# Reading a minibinder interface on a GIY-YIG domain protein

The target is a GIY-YIG catalytic domain protein from Neisseria shayeganii, and the binder is a 63-residue helical miniprotein. Every structure and binding outcome here comes from computational prediction, not from measurement.

Target sequence: MAEAANQWCVYLIRCADDTFYCGISNRPALRWAAHCAGQAARYTRSRGVKEMRLLSVGLSRSAAGREEWRIKQLNRQQKQLLWAAVVETDRIWRQEA

Starting design: DPFFDFVAKNPDAEAAANYAISDEKYRPLGEVLLRFFRNFRIDVSKLSEDERRMLLQLIASNL

This is the structural model for those sequences.
Amino acid sequence: MAEAANQWCVYLIRCADDTFYCGISNRPALRWAAHCAGQAARYTRSRGVKEMRLLSVGLSRSAAGREEWRIKQLNRQQKQLLWAAVVETDRIWRQEA
Amino acid sequence: DPFFDFVAKNPDAEAAANYAISDEKYRPLGEVLLRFFRNFRIDVSKLSEDERRMLLQLIASNL
């Protein structure tokens, strides 16, 4: 119940230099706050962050990891295509905290 | 490739993929696209036709 198997998401962060960082989380609002505070990853701390979008939600930990690996193989233009196509529903995941 | 041209011209790529699986020739590609759209929160109607073509080809290469 509280540990639903399918509560992981895959996210992209648009950095201040318009590069993209991909990660996974089962607590996206907390993860975003950590990125904004420079306490989540060296990459996003050094580059700054502008926005996070959820590419997929409701995944198992292992499924999210597989998708993260695939997305990390993409170049910036390909990540930009995914970024531009995301159905944005910020209110939902931002209310998690 | 006629399949990608057909799907890329349609801003509703999921509808195009659903139509494509009725054709045995394109069913495998259509099923890959449908699995991708089920797993990802993506609306390609926001993309240009060229961008849709590039993304669909990316997906078809086993994204």
């Amino acid at each position: 119940m509280a540990e639903a198997a399918n509560q992981w998401c895959v996210y992209l962060i648009r950095c201040a230099d318009d590069t993209f960082y991909c990660g996974i989380s089962n607590r996206p609002a907390l993860r975003w706050a950590a990125h904004c505070a420079g306490q989540a990853a060296r990459y996003t701390r050094s580059r700054g962050v502008k926005e996070m979008r959820l590419l997929s939600v409701g995944l198992s930990r292992s499924a999210a990891g597989r998708e993260e690996w695939r997305i990390k193989q993409l170049n910036r233009q390909q990540k930009q295509l995914l970024w531009a196509a995301v159905v944005e529903t910020d209110r939902i995941w931002r209310q998690e905290a | 490739d006629p399949f990608f041209d057909f799907v890329a011209k349609n801003p509703d790529a999921e509808a195009a993929a659903n139509y494509a699986i009725s054709d045995e020739k394109y069913r495998p590609l259509g099923e890959v696209l449908l699995r991708f759209f089920r797993n990802f929160r993506i609306d390609v109607s926001k993309l240009s036709e060229d961008e849709r073509r590039m993304l669909l080809q990316l997906i078809a290469s086993n994204l």

The binder starts with the loop after its third helix lying along a target strand. Binder Phe40 rests on target Leu55, Glu67 and Ile71, while binder Arg41 and Asp43 make backbone hydrogen bonds, the former with target Leu55 and Val87, the latter with Ala85. The binder's fourth helix covers target Leu74, Gln78, Leu81 and Leu82.

Substitutions always refer to the binder, and each mutant is compared with the working design, the best so far.

## 1. N18R and V44P

What happens with arginine in helix 2 and proline in the loop?

Result: The pair is predicted to improve binding, and it becomes the working design. Neither position has a steady target contact before or after, and binder Leu55 actually loses its packing on target Leu82. Proline might stiffen the loop, but the two effects cannot be separated.

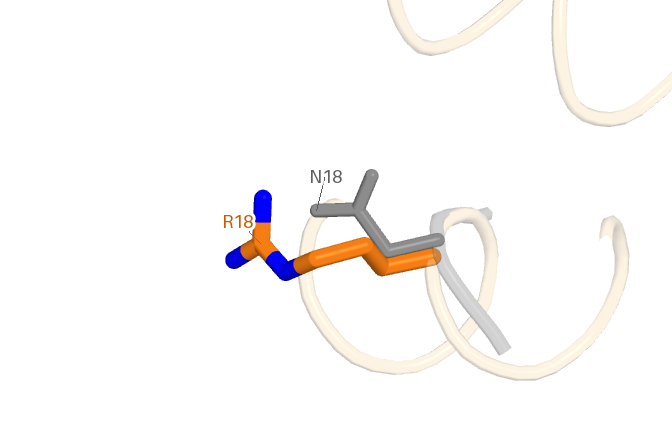
N18R, with no target residue near enough to draw; close-ups show old side chains in gray, new ones in orange and target residues in blue. The close-ups each come from a single predicted structure, whose polar contacts are dashed; the text goes by what most predictions agree on, which may be fewer bonds.

## 2. F36N and M54Q

Suppose hydrophobic residues in helices 3 and 4 both become amides?

Result: A large predicted loss follows, and the mutant is dropped. Binder Phe36 only grazes target Leu82, while Met54 lies against target Leu81. With both replaced, the model cannot place the binder confidently. Amides are poor substitutes in oily surroundings, though either substitution could be responsible.

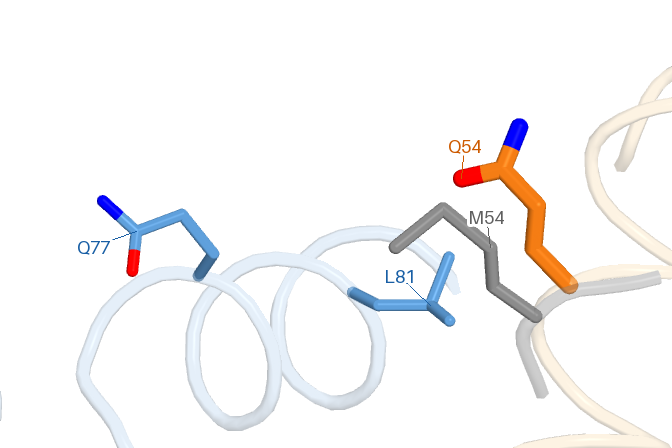
M54Q beside target Gln77 and Leu81.

## 3. F36M

How does methionine alone fare at position 36 in helix 3?

Result: It is predicted to impair binding severely and is not kept. Again there is no reliable pose, although methionine is hydrophobic. The glancing contact with target Leu82 hardly explains this, so the rigid ring of Phe36 may support the binder's own fold.

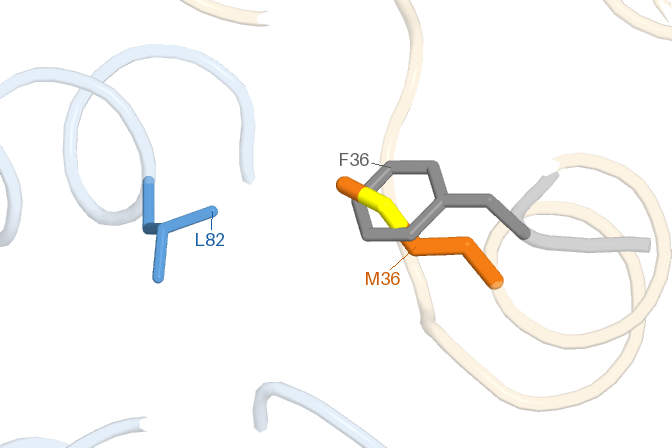
F36M near target Leu82.

## 4. N39Q and R41E

What if we lengthen the amide at the end of helix 3 and reverse a charge in the loop?

Result: Predicted binding falls sharply, so the working design stays. Binder Asn39 has a backbone hydrogen bond involving target Ser56. Arg41 pairs its backbone with target Leu55 and Val87 and packs against Leu55 and Val57. The mutant has no dependable placement. Glutamate may suit the nearby acidic residues poorly, but it is not tested alone.

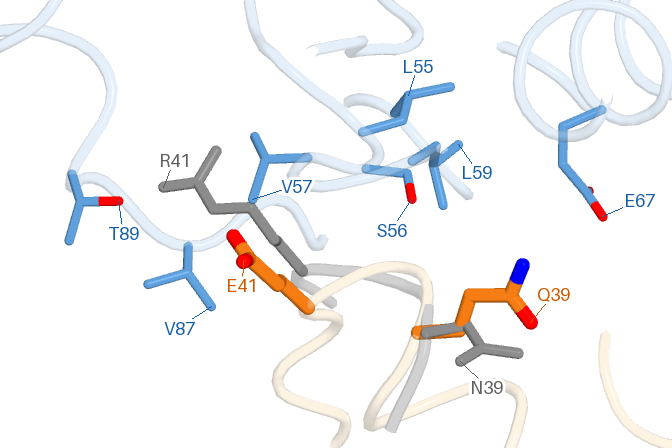
R41E and N39Q laid onto the earlier pose, with target Leu55, Ser56, Val57, Glu67 and Val87.

## 5. R41G

What does removing the side chain at loop position 41 do?

Result: This is a large predicted loss, and arginine is retained. Glycine could in principle make the same backbone bonds to target Leu55 and Val87, yet no convincing complex emerges. It cannot replace the packing on Leu55 and Val57, and its flexibility probably makes the loop harder to hold in register.

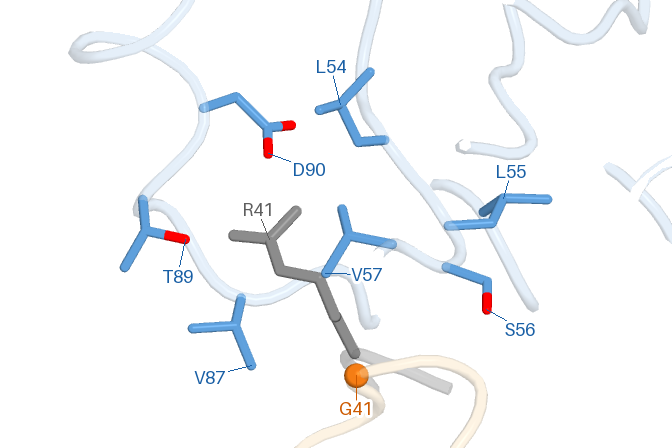
R41G laid onto the earlier pose, with target Leu55, Val57, Val87, Thr89 and Asp90.

## 6. V32R and L56I

What comes of a new charge in helix 3 and a leucine isomer in helix 4?

Result: The model predicts a gain, and both substitutions are carried forward. Neither site touches the target steadily in either form, but binder Phe40 now packs on target Ser56. A small change in seating is plausible, with no way to assign it to one substitution.

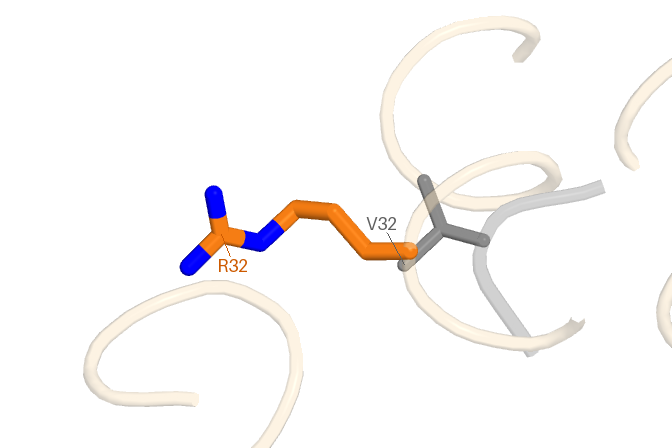
V32R, with no target residue close enough to draw.

## 7. R41E and I42Y

How does the loop respond to glutamate with tyrosine next door?

Result: The combination is predicted to impair binding badly and is discarded. In the working design, binder Arg41 makes its backbone bonds and Ile42 nestles among target Leu82, Ala85 and Val86. The mutant's position is uncertain. Tyrosine may be too bulky there, but glutamate has already appeared in a large predicted loss without it.

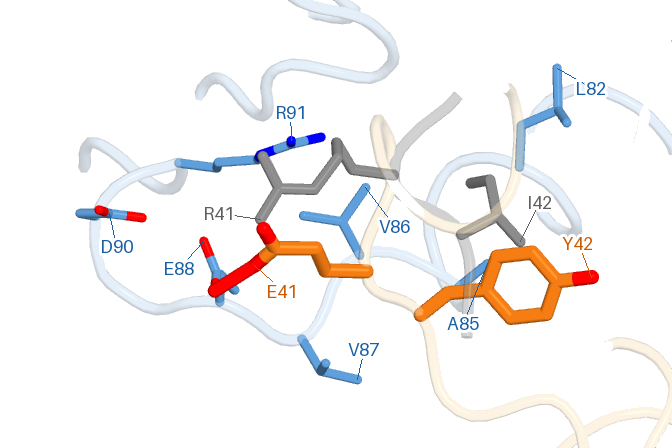
R41E and I42Y with target Leu82, Ala85, Val86, Val87 and Asp90.

## 8. L55F and L58S

What if one leucine in helix 4 grows and another becomes small and polar?

Result: The predicted loss is large, and both leucines stay. Binder Phe55 packs on target Leu81 and Leu82, which leucine only brushed. Ser58 keeps contact with target Gln78 and adds a hydrogen bond to it, but gives up Leu74. Binder Ile42 also loses target Leu82. Lost hydrophobic cover or crowding by the ring may outweigh the new contacts.

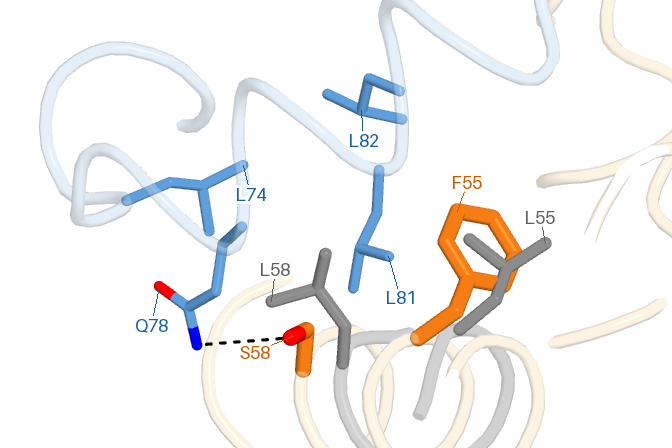
L58S and L55F against target Leu74, Gln78, Leu81 and Leu82.

## 9. R35Y and I42D

What about tyrosine in helix 3 together with aspartate in the loop?

Result: Binding is predicted to suffer greatly, so neither is adopted. Binder Arg35 forms a salt bridge with target Glu67, despite lying near the like charge of Arg70. Tyrosine cannot supply that bridge, and Asp42 would bring a charge to the hydrophobic patch of target Leu82, Ala85 and Val86. Either could explain why the model finds no trustworthy pose.

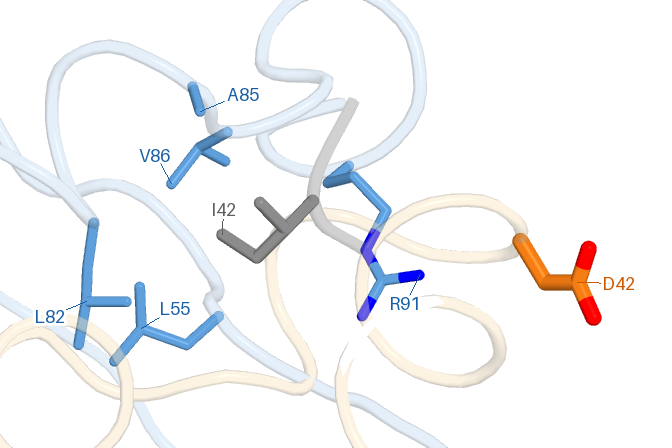
I42D laid onto the earlier pose, with target Leu55, Leu82, Ala85 and Val86.

## 10. R35Q and N39H

How do glutamine and histidine fare a turn apart in helix 3?

Result: They bring a steep predicted loss and are set aside. Binder Gln35 has no steady target contact, so the bridge to target Glu67 is gone. His39 packs on target Leu59, which asparagine only skimmed along with Ser56, Val57 and Glu67. The bridge may be worth more than relief from target Arg70, though histidine could share the blame.

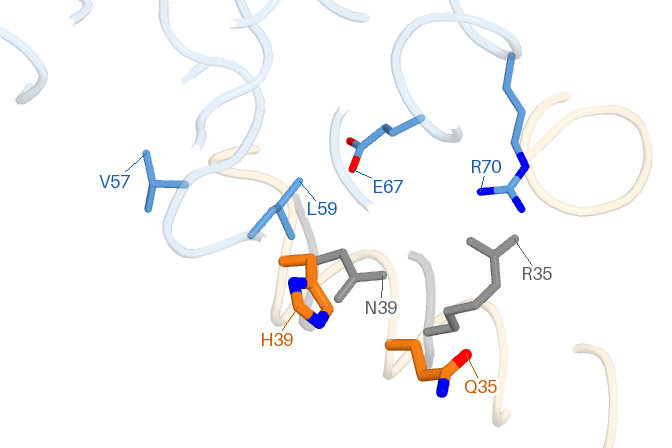
N39H and R35Q with target Val57, Leu59, Glu67 and Arg70.

## 11. A16V and E51Q

What follows from valine in helix 2 and one less charge in helix 4?

Result: This mutant is predicted to improve binding and becomes the working design. Position 16 stays out of steady contact, while binder Gln51 packs on target Leu81 as glutamate did. A neutral amide may sit more comfortably against leucine, although valine could also contribute. Elsewhere, binder Asn39 regains its bond to target Ser56 and Leu58 reaches target Leu82, while Lys46 loses its bond to the backbone of target Val86.

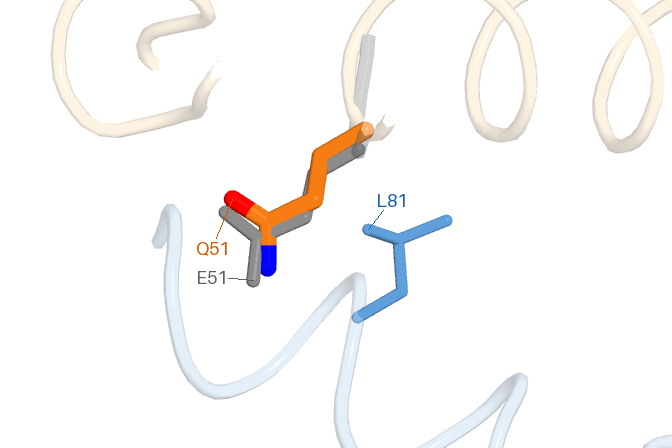
E51Q beside target Leu81.

## 12. R35D and R41I

Suppose the arginines in helix 3 and the loop become aspartate and isoleucine?

Result: A heavy predicted loss leaves the working design unchanged. Binder Ile41 keeps the backbone pairing and packs on target Leu54, Val57 and Val87, but lacks arginine's extra hydrogen bond to the Val87 backbone. Asp35 loses the bridge to target Glu67 and may be repelled by it. Nearby contacts reshuffle, with binder Asn39 releasing target Ser56 and Ile42 releasing Leu82. Backbone pairing alone appears insufficient.

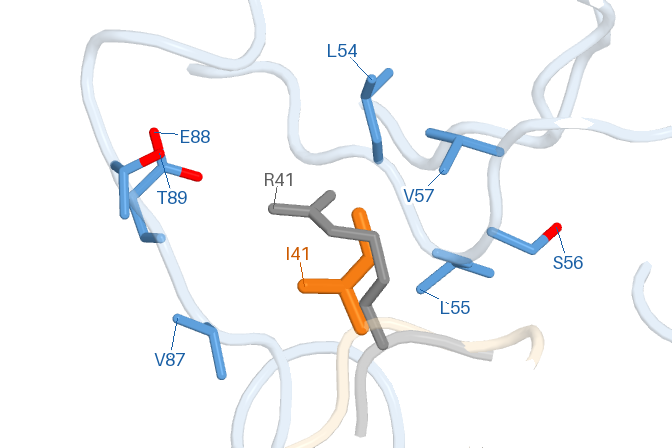
R41I with target Leu54, Leu55, Val57 and Val87.

## 13. L58M

What does methionine do at position 58 in helix 4?

Result: Predicted binding is essentially unchanged, and leucine stays. Both side chains pack on target Leu74, Gln78 and Leu82. This patch seems to accept either shape, provided the residue is hydrophobic and similar in size.

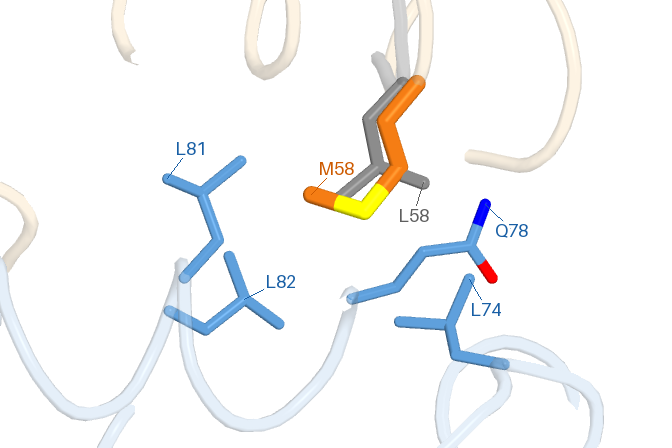
L58M among target Leu74, Gln78, Leu81 and Leu82.

## 14. A8F and N39R

What if we enlarge residues in helices 1 and 3?

Result: The prediction shows no clear gain or loss, and the pair is not kept. Binder position 8 has no steady target contact either way. Arg39 preserves the contacts with target Ser56 and Leu59 and adds a salt bridge to Glu67. That bridge may add little because binder Arg35 already serves Glu67 in the working design, or Phe8 may offset it.

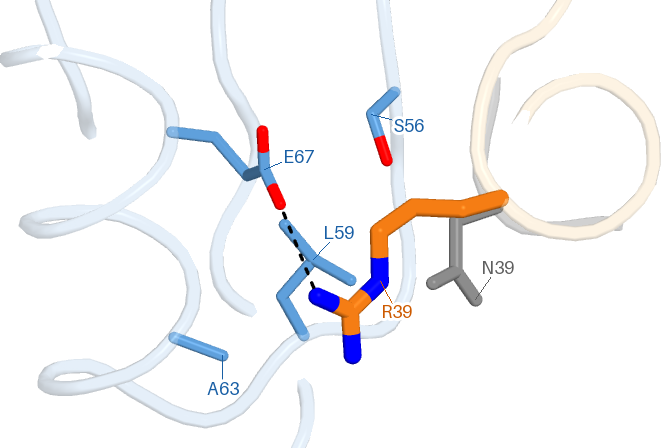
N39R with target Ser56, Leu59, Ala63 and Glu67.

## 15. V7L

How does exchanging valine for leucine in helix 1 play out?

Result: It gives a predicted gain and joins the working design. Neither residue contacts the target steadily. Binder Arg41 picks up packing on target Leu55, and binder Leu55 on target Leu81, while Leu58 loses target Leu82. Leucine favors helices more than valine does, so the benefit may come through the binder's fold.

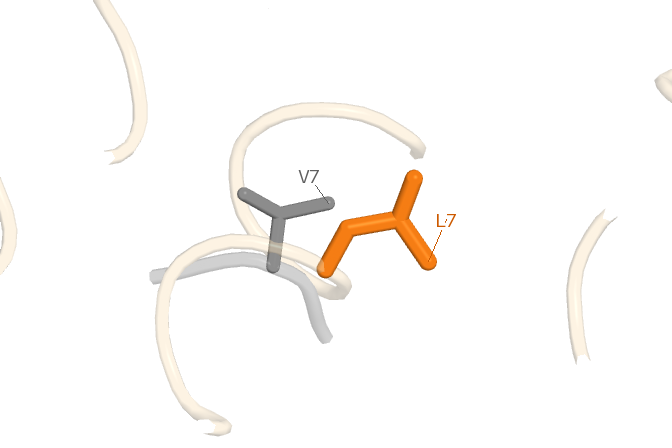
V7L, with no target residue within drawing range.

## 16. F6K and A13G

What happens with lysine in helix 1 and glycine in helix 2?

Result: Together they are predicted to improve binding, and both are retained. Neither position makes steady contact before or after. Binder Leu58 recovers target Leu82, while Phe40 loses target Ile71. These shifts do not explain the outcome.

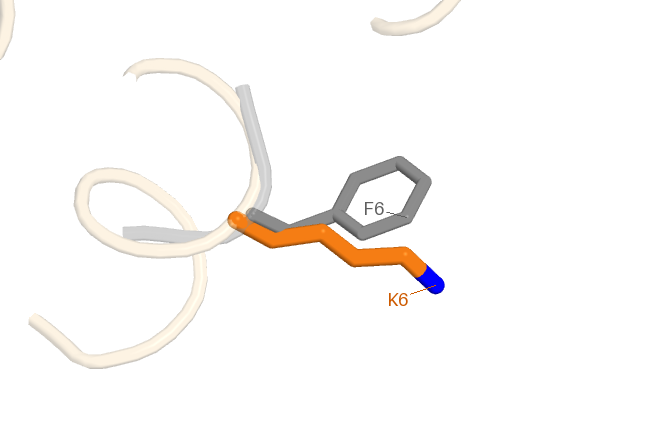
F6K, with no target residue near enough to show.

## 17. L47F

What does an aromatic ring do at loop position 47?

Result: It is predicted to impair binding, so leucine remains. Binder Phe47 meets the same target residues, Leu81, Ala84 and Ala85. Binder Phe36 and Met54 gain packing on target Leu82 and Leu81 respectively, but Lys46 comes away from target Ala85 and Val86. The larger ring probably nudges the loop out of place.

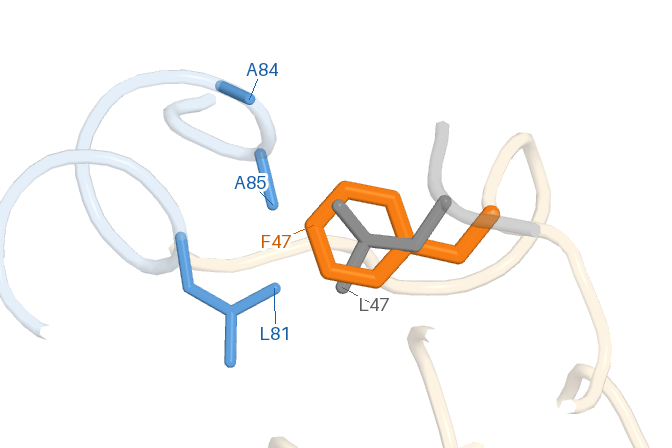
L47F against target Leu81, Ala84 and Ala85.

## What this target wants from a binder

The best design overall is mutant 16, with a confidently modelled interface and a large predicted gain over the start. It carries F6K, V7L, A13G, A16V, N18R, V32R, V44P, E51Q and L56I.

Final design: DPFFDKLAKNPDGEAVARYAISDEKYRPLGERLLRFFRNFRIDPSKLSEDQRRMLIQLIASNL

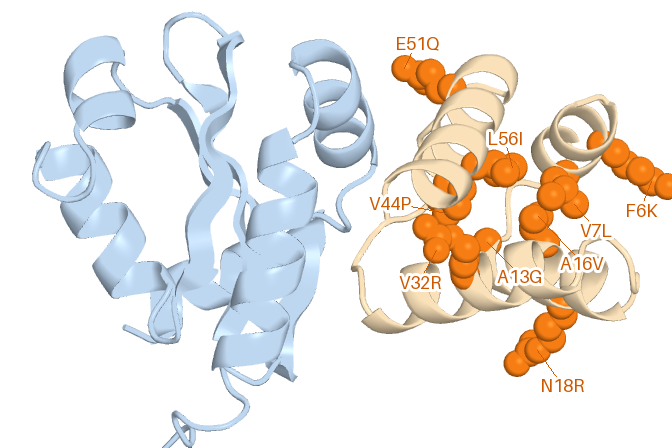
The final complex, with the target pale blue, the binder pale orange and side chains that differ from the start as orange spheres.

The predictions favor a binder loop that pairs its backbone with target Leu55, Val87 and Ala85 through positions 41 and 43. Arginine is the preferred residue at 41: in the final model it packs along the target strand, hydrogen-bonds to Thr89 and forms a salt bridge with Asp90. Beside it, binder Phe40 covers target Leu55, Ser56 and Glu67.

The target's helical surface, from Leu74 to Ala85, appears to want medium-sized hydrophobic side chains: binder Ile42, Leu47, Leu55 and either leucine or methionine at 58. Neutral Gln51 suits target Leu81 in the model. The predictions also favor keeping binder Phe36, perhaps for structural support, and Arg35, although position 35 is never changed alone.

They argue against glycine at 41, methionine at 36 and phenylalanine at 47 and, less directly, against acids at 35, 41 or 42 and serine at 58. New polar contacts do not guarantee a predicted gain. Of the retained substitutions, only E51Q touches the target steadily, so the predictions favor preserving the interface while tuning the scaffold behind it.